# An antibody Fv against UPF0102 protein Cphy_2398

A loop glutamate, met by tyrosine, asparagine and arginine side chains from the antibody, is the most distinctive residue of this site on UPF0102 protein Cphy_2398 from Lachnoclostridium phytofermentans. The site also takes in a helix, neighbouring strands and the C-terminal tail.

Target sequence: MNKKVEGLTKETEAANYLSEQGYQILARNYRCRLGEIDIVARENGYLVFVEVKYRTNVEKGFPEEAITIQKQRRITNTAKYYLLVNRLPESTPCRFDVVVMLKEEIRLIKNAFDAYGS

Starting Fv: VH: EVQLVQSGAEVKKPGSSVKVSCKASGGSFSEHYYSWVRQAPGQGLEWMGAILPLFGTTNYAQKFQGRVTITADESTSTAYMELSSLRSEDTAVYYCARRKFGKVHFDYWGQGTLVTVSS VL: NFMLTQPHSVSESPGKTVTISCTRSSGSIGSDFVQWYQQRPGSAPTTVIYEYNKRFSGVPDRFSGSIDSSSNSASLTISGLKTEDEADYYCQSVDDSSNQWIFGGGTKLTVL

Predicted complex (target, then binder):
């Protein structure tokens, strides 16, 4: 399975897992000139932007949960754009989550980072 | 360290306009919301509006729609609030305040700018 | 838009506990987060509580926030009152339907 097809499969698994955890999936693979967001969802009164990280080689262990500062900036700016084009109020409470996957094992880190610029 | 430094006090005549500046230091100017909140003497806080410099998008309080213009200059990391058609009841201290994306509280406040409108 | 109503003033002795209320006029208090700001005389406001009950950085844990759906209100509670707590306190929320930011009228806390 090439990496592009594998990545789409893993994002589908993450979306299904999030649905089981009570998330309402709103968008997948959201992209704009500012960056990209793997999953957009609603959960517990928040609009949630989710980054999916995965690894298929079990010998390497789980992917690093931390998101680089550069990636946090891109995700945050893409989230601002999502609100703008979907006509959501600036006051919308938002959260950034990470899903890390090793083969079929999944870890969910809620509120994994704050909006970039703090 | 984040700081919001505002322009100095002003005395204005009724019918004129005032433009107050708010210079941000300490990072990421274009990626935060800059809001304006005023406080008349002996009175409470009143929200006037906000700007996101990244997109230049504004949101104005209903009370001030048509009289307030909020702008930003990314090259100087400065937000501006202009209030036109001044009246004596516009005498107030005008604060700028910063807000992060996804939050609804202000995390940093400027020192305030007194604007006196005297007839 | 809804209104947020606070008592005009409260007073209490050092070491005691005070509670400042913030009552929402329409819609549920639980629909939109409530923040609390402290303003000492001659100074800009500073954030003490956000999202109902979260303390802002550097705020002592004797400051706490809560909501009560039956009275449709939020409360700021300050225990172990100190003279330095003497200030004006404002609650704030957002009317999400109109994207308007609403402040309460403010409460003057006197520590006697």
């Amino acid at each position: 399975m090439n990496k592009k097809v594998e990545g789409l499969t893993k994002e589908t698994e993450a979306a299904n897992y999030l649905s089981e955890q009570g998330y309402q999936i709103l968008a997948r693979n959201y992209r704009c000139r500012l960056g990209e967001i793997d999953i957009v969802a609603r959960e517990n009164g928040y609009l949630v932007f989710v980054e999916v990280k995965y690894r298929t080689n079990v010998e390497k262990g789980f992917p690093e949960e931390a998101i680089t500062i550069q990636k946090q900036r891109r995700i945050t700016n893409t989230a601002k754009y999502y609100l703008l084009v979907n006509r959501l109020p600036e006051s919308t409470p938002c959260r950034f989550d990470v899903v890390v996957m090793l083969k079929e094992e999944i870890r969910l880190i809620k509120n994994a980072f704050d909006a970039y610029g703090s | 360290e984040v700081q919001l430094v505002q322009s100095g006090a002003e005395v204005k005549k009724p019918g004129s306009s005032v433009k107050v500046s708010c210079k941000a230091s300490g990072g990421s100017f274009s990626e935060h919301y800059y809001s304006w909140v005023r406080q008349a003497p002996g009175q409470g806080l009143e929200w006037m509006g906000a700007i996101l410099p990244l997109f230049g998008t504004t949101n104005y309080a209903q009370k001030f729609q048509g009289r307030v213009t909020i702008t930003a200059d990314e090259s100087t990391s400065t937000a501006y609030m202009e209030l036109s058609s001044l009246r004596s009841e516009d005498t107030a201290v005008y604060y700028c305040a910063r807000r992060k994306f996804g939050k609804v509280h202000f995390d940093y406040w400027g020192q305030g700018t007194l604007v006196t409108v005297s007839s | 838009n809804f209104m947020l109503t606070q008592p005009h003033s409260v007073s209490e002795s050092p070491g005691k506990t005070v509670t400042i209320s913030c009552t929402r006029s329409s819609g549920s208090i639980g629909s939109d987060f409530v923040q609390w700001y402290q303003q000492r005389p001659g100074s800009a406001p500073t954030t003490v509580i956000y999202e109902y009950n979260k303390r802002f950085s550097g705020v002592p844990d004797r400051f706490s926030g809560s909501i009560d759906s039956s009275s449709n209100s939020a409360s700021l509670t300050i225990s172990g009152l100190k003279t330095e707590d003497e200030a004006d306190y404002y609650c704030q929320s957002v009317d999400d339907s109109s994207n308007q930011w609403i402040f309460g009228g403010g409460t003057k806390l006197t520590v006697l």

All structures and binding outcomes here are computed, and experiments might show something different. Numbering runs sequentially along each chain, without an antibody scheme. Binder residues are marked heavy or light, and all others belong to the target.

At the start, heavy Phe101 sits between the helix and strands, against target Phe49, Ala79, Lys80, Leu83, Cys94, Phe96 and Ala115. Heavy Phe55 lies on the helix, heavy Arg99 forms a salt bridge with the loop glutamate, Glu90, and CDR-L3 gathers around Ser91.

## The helix and its neighbouring pocket

The first candidate combines heavy Glu31His and heavy Tyr33His, and here the swaps sharply lower predicted binding. In the starting design, heavy Glu31 pairs with Arg73 and hydrogen-bonds to Asn77, while heavy Tyr33 rests against Glu90. Histidine supplies neither the negative charge of one nor the reach of the other, which may explain the loss. The candidate has no reliable modelled position, so its new contacts are unknown.

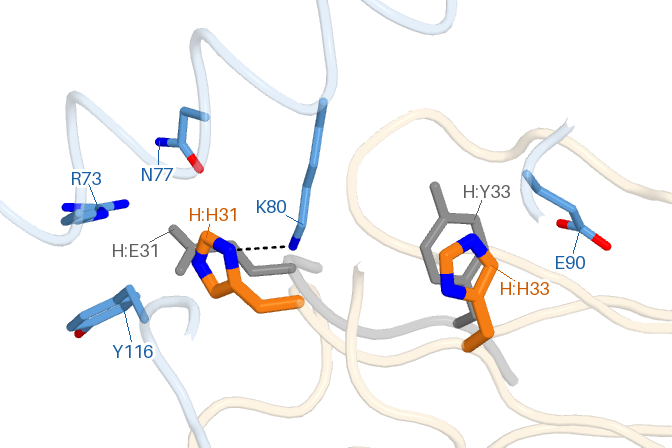
Heavy Glu31His and Tyr33His, with old side chains in gray, new ones in orange and target Arg73, Asn77, Lys80, Glu90 and Tyr116 in blue. Throughout, dashed lines are the polar contacts of just the one model drawn; only those that persist from model to model count as bonds in the text.

Set against the starting design, heavy Phe55Met with heavy Phe101Trp is predicted to underperform. Heavy Phe55 originally covers Leu34, Lys80, Tyr81 and Leu84. Flexible methionine may cover that patch less well, and tryptophan may be too large for the pocket around heavy Phe101. The new complex is too uncertain to confirm either idea.

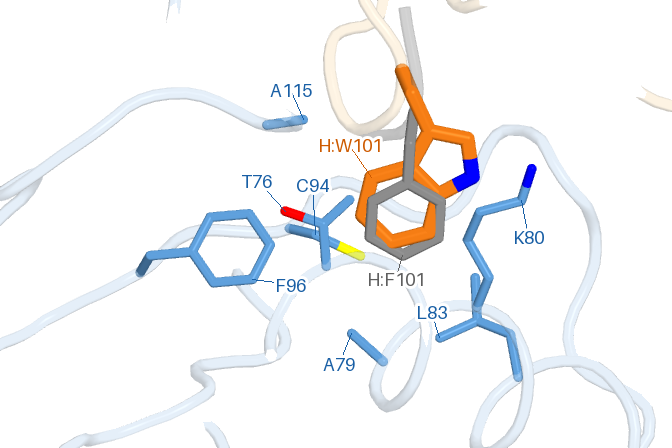
Heavy Phe101Trp among target Thr76, Ala79, Lys80, Leu83, Cys94, Phe96 and Ala115.

Heavy Glu31Gln with light Asp96Ser likely makes a better binder than the starting design, according to the prediction. The neutral glutamine gives up the Arg73 salt bridge and the Asn77 bond but adds a hydrogen bond to Lys80. The serine loses the aspartate's bond to Ser91, while light Asn99 gains one to that residue's backbone and light Trp101 reaches Glu90. Either swap could be responsible, and both carry forward.

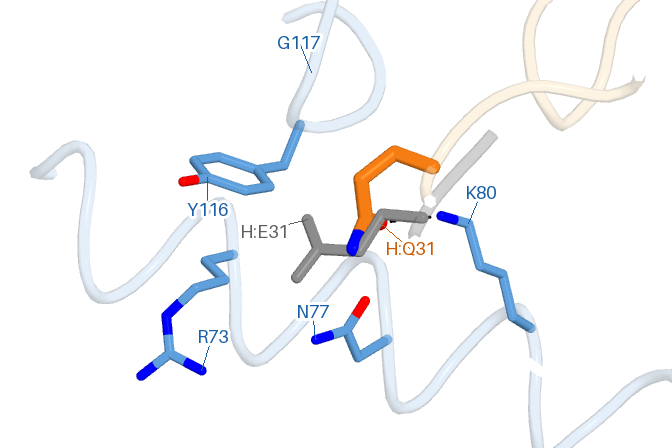
Heavy Glu31Gln beside target Arg73, Asn77, Lys80, Tyr116 and Gly117.

Heavy Phe55Asp with heavy Arg99Glu is modelled next, and it appears to impair binding severely. The old residues provide nonpolar cover for the helix and, at Glu90, a salt bridge and a hydrogen bond to its backbone. No dependable arrangement emerges for the new ones. Plausibly, aspartate is costly to bury against leucines, and glutamate repels Glu90.

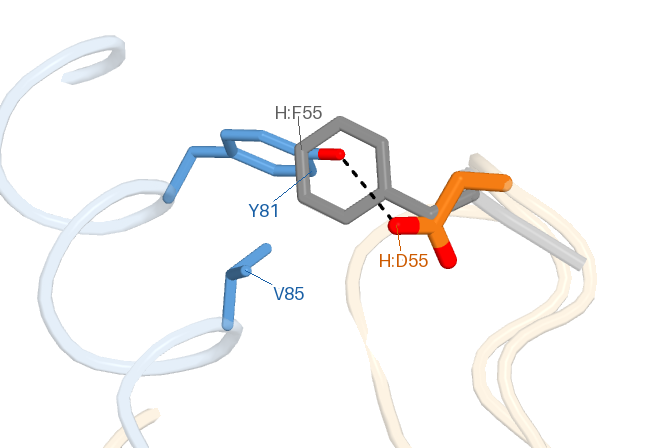
Heavy Phe55Asp with target Tyr81 and Val85, the old binder laid onto the new pose.

Here heavy Phe101Leu with light Glu51Val greatly lowers predicted binding. Leucine keeps the hydrophobic character of the pocket residue but lacks its broad, flat ring, and valine cannot make light Glu51's hydrogen bond to Tyr46. Both losses may count, though the Fv cannot be placed with confidence.

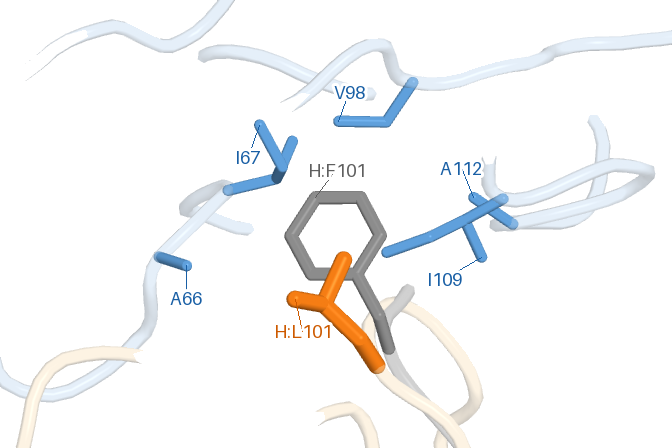
Heavy Phe101Leu with target Ala66, Ile67, Val98, Ile109 and Ala112, the old binder laid onto the new pose.

## The Glu90 loop and its flanks

The pairing of heavy Gln31Trp and light Asn99His is computed to fall far short of the best design so far. Heavy Gln31 bonds to Lys80, and light Asn99 touches Pro89 and bonds to Ser91. Rings may fit poorly where these slim amides sit, but there is no trustworthy structure to check.

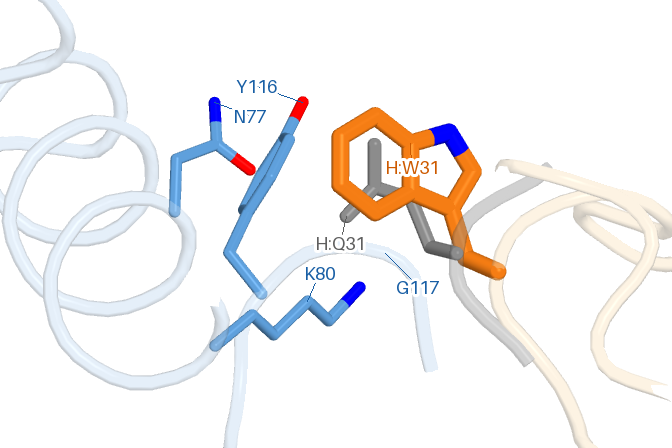
Heavy Gln31Trp near target Asn77, Lys80, Tyr116 and Gly117.

With heavy Tyr33Phe and light Phe33Pro, the Fv is expected to be a much poorer binder than the best design so far. One swap removes a hydroxyl near Glu90. The other removes the ring lying on Tyr46 and Pro93, and proline may also distort CDR-L1. How this candidate would sit on the target remains unresolved.

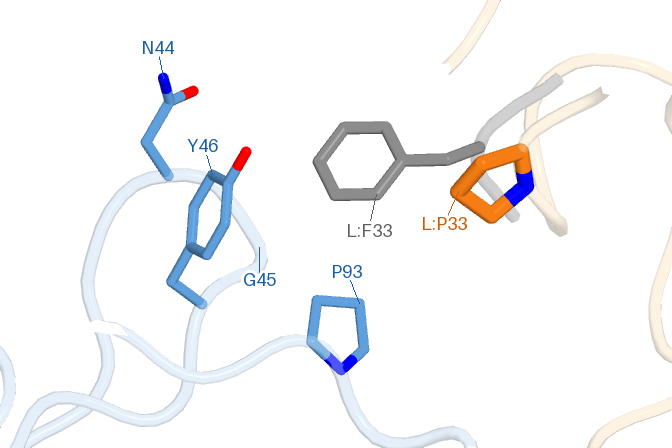
Light Phe33Pro near target Asn44, Gly45, Tyr46 and Pro93.

Modelled together, light Val94Ala and light Trp101Phe appear to enhance binding greatly. The alanine only grazes Ser91, where valine had rested, and the smaller ring still meets Glu90 and Ser91. Contacts shift toward Glu90: heavy Asn59 hydrogen-bonds to it, heavy Arg99 settles against it, and light Asn99 leaves Ser91 to bond with the Glu90 backbone. Less bulk may let the target loop seat more comfortably. Both swaps are kept.

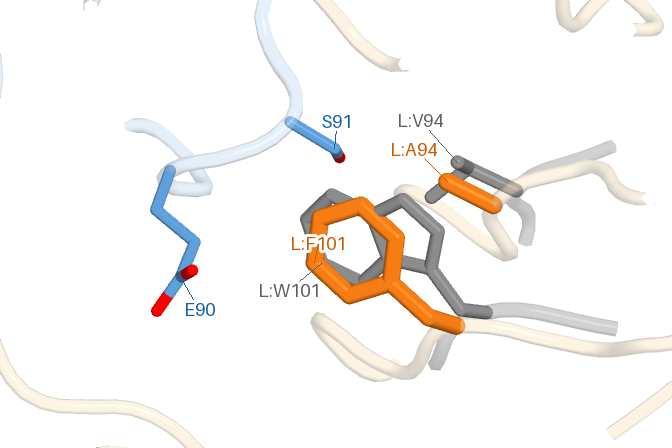
Light Trp101Phe and Val94Ala beside target Glu90 and Ser91.

Here two reversions, heavy Gln31Glu and light Ala94Val, lower predicted binding steeply. The glutamate recovers its Arg73 salt bridge, the valine again presses on Ser91, and heavy Asn59 loses its bond to Glu90. Renewed crowding at the loop is a possible cause, and the restored ion pair does not rescue the candidate.

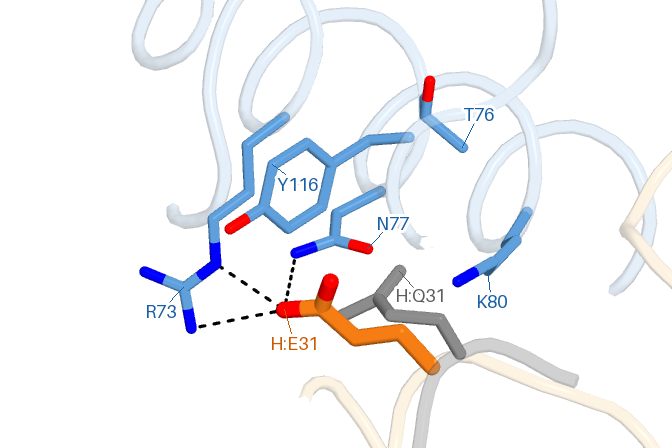
Heavy Gln31Glu with target Arg73, Thr76, Asn77, Lys80 and Tyr116.

Heavy Tyr33Arg with heavy Ala50Asn underperforms the best design so far in the prediction. Arginine adds a salt bridge to Glu90, and asparagine hydrogen-bonds to it where alanine hardly reached. These favorable-looking contacts do not explain the result, although burying extra polar groups can cost more than their bonds repay.

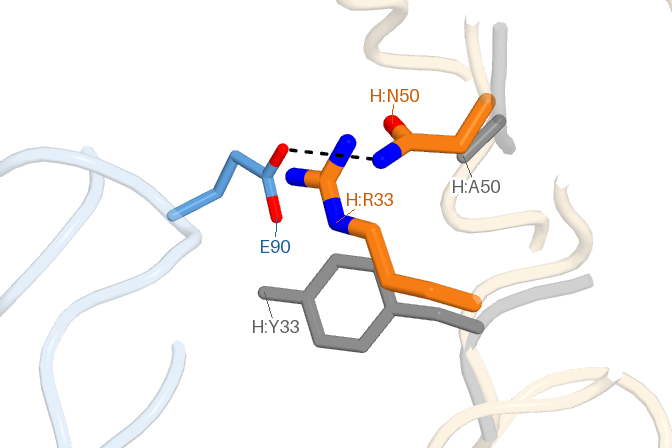
Heavy Tyr33Arg and Ala50Asn around target Glu90.

## The tail, loop and helix edge

Heavy Ser28Thr with light Phe101Tyr gives a binder predicted to be on par with the best design so far, and neither swap is kept. Threonine only brushes Tyr116 and Gly117, whereas serine lay against Gly117. Tyrosine preserves the ring's contacts with Glu90 and Ser91, suggesting there is room for its hydroxyl.

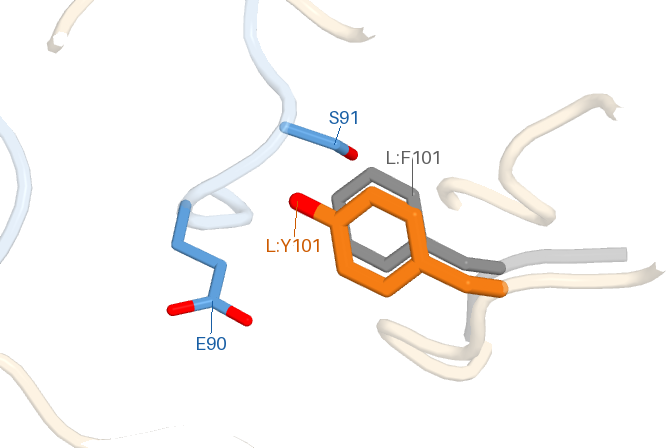
Light Phe101Tyr beside target Glu90 and Ser91.

What is modelled in this case is heavy Gln31Glu with light Phe101Trp, and it appears to leave binding about the same. The Arg73 salt bridge returns, and the tryptophan touches Ser91 but not Glu90. Neither swap carries forward. Since the same glutamate fares far worse alongside light Val94, the valine is the likelier cause of that earlier drop. Heavy Asn59 loses its Glu90 bond in both candidates, so that bond cannot explain the difference.

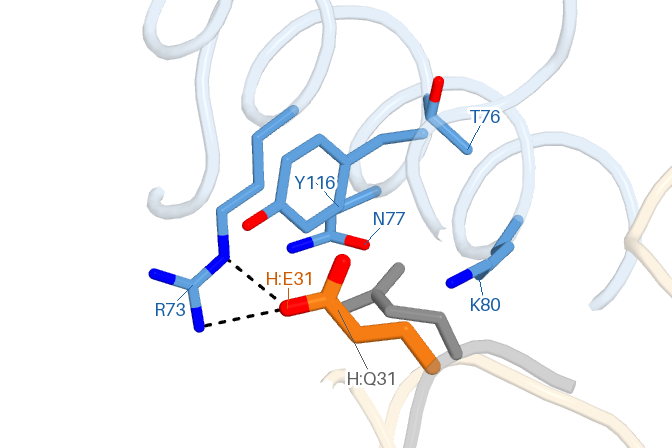
Heavy Gln31Glu beside target Arg73, Thr76, Asn77, Lys80 and Tyr116.

Here heavy Ser28Ile with light Phe56Pro raises predicted binding. Where serine met only Gly117, isoleucine also lies against Tyr116, and its backbone hydrogen-bonds to that of Gly117. Light position 56 makes no lasting target contact before or after. A better hold on the tail is the simplest reading, though an indirect effect of proline is possible. Both swaps are kept.

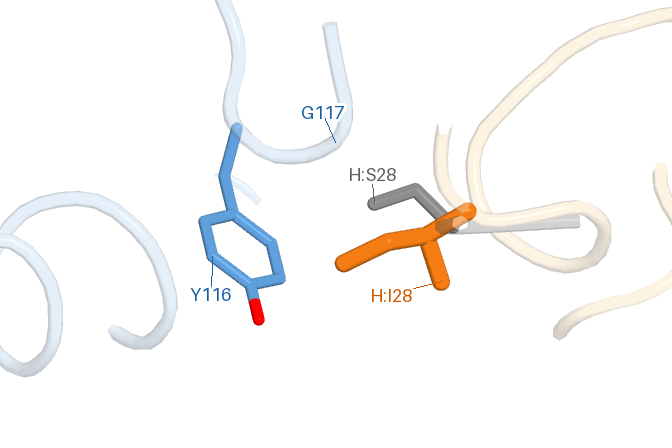
Heavy Ser28Ile with target Tyr116 and Gly117.

Compared with the best design so far, heavy Tyr33Phe with heavy Phe55Tyr is predicted to underperform by a wide margin. Heavy Phe33 still rests on Glu90, but heavy Tyr55 only skims the patch that phenylalanine covered and no longer meets Leu84. The added hydroxyl may suit that largely nonpolar surface poorly, and the hydroxyl removed near Glu90 may matter too.

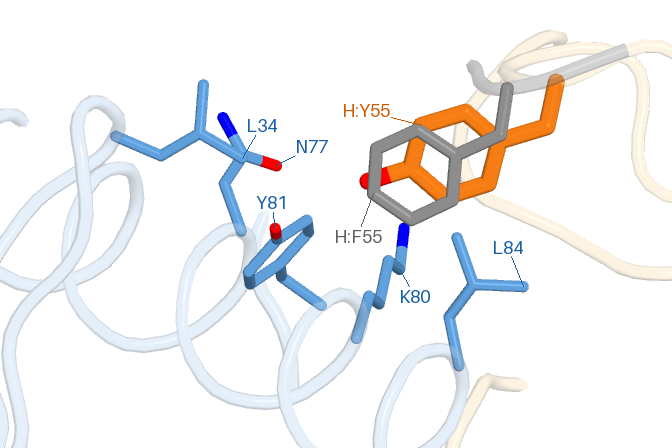
Heavy Phe55Tyr near target Leu34, Asn77, Lys80, Tyr81 and Leu84.

## The whole interface

The best design overall carries heavy Ser28Ile and Glu31Gln, with light Phe56Pro, Val94Ala, Asp96Ser and Trp101Phe. It is predicted to bind far better than the start, and its interface is modelled with confidence.

Final Fv: VH: EVQLVQSGAEVKKPGSSVKVSCKASGGIFSQHYYSWVRQAPGQGLEWMGAILPLFGTTNYAQKFQGRVTITADESTSTAYMELSSLRSEDTAVYYCARRKFGKVHFDYWGQGTLVTVSS VL: NFMLTQPHSVSESPGKTVTISCTRSSGSIGSDFVQWYQQRPGSAPTTVIYEYNKRPSGVPDRFSGSIDSSSNSASLTISGLKTEDEADYYCQSADSSSNQFIFGGGTKLTVL

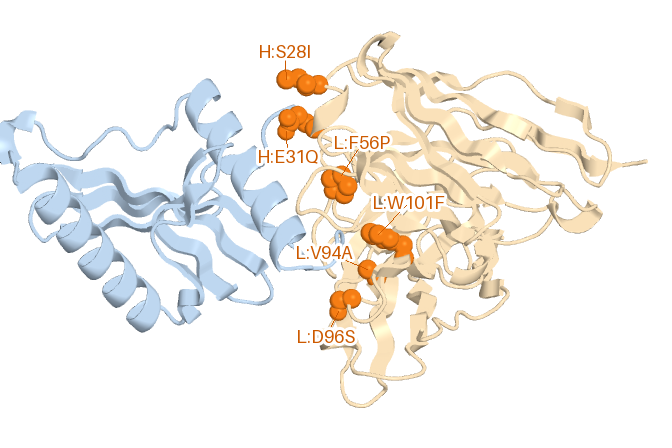
The final complex, with the target in pale blue, the binder in pale orange and side chains that differ from the start as orange spheres.

The predictions favor phenylalanine at heavy 101 for the pocket and at heavy 55 for the helix, with heavy Gly102 pairing with the Cys94 backbone. Around Glu90 they favor keeping heavy Tyr33, Asn59 and Arg99, alongside a small side chain at light 94, an amide at light 99 and an aromatic ring at light 101. Light Phe33 and Glu51 hold Tyr46, hydrophobic isoleucine at heavy 28 appears to suit the tail, and heavy 31 accommodates glutamine or glutamate.

The predictions discourage resizing the pocket ring, putting polar groups at heavy 55 or rings at heavy 31, reversing the charge at heavy 99, crowding Ser91, and adding further polar partners around Glu90. Because every candidate carries paired swaps, each preference at a single position remains an inference.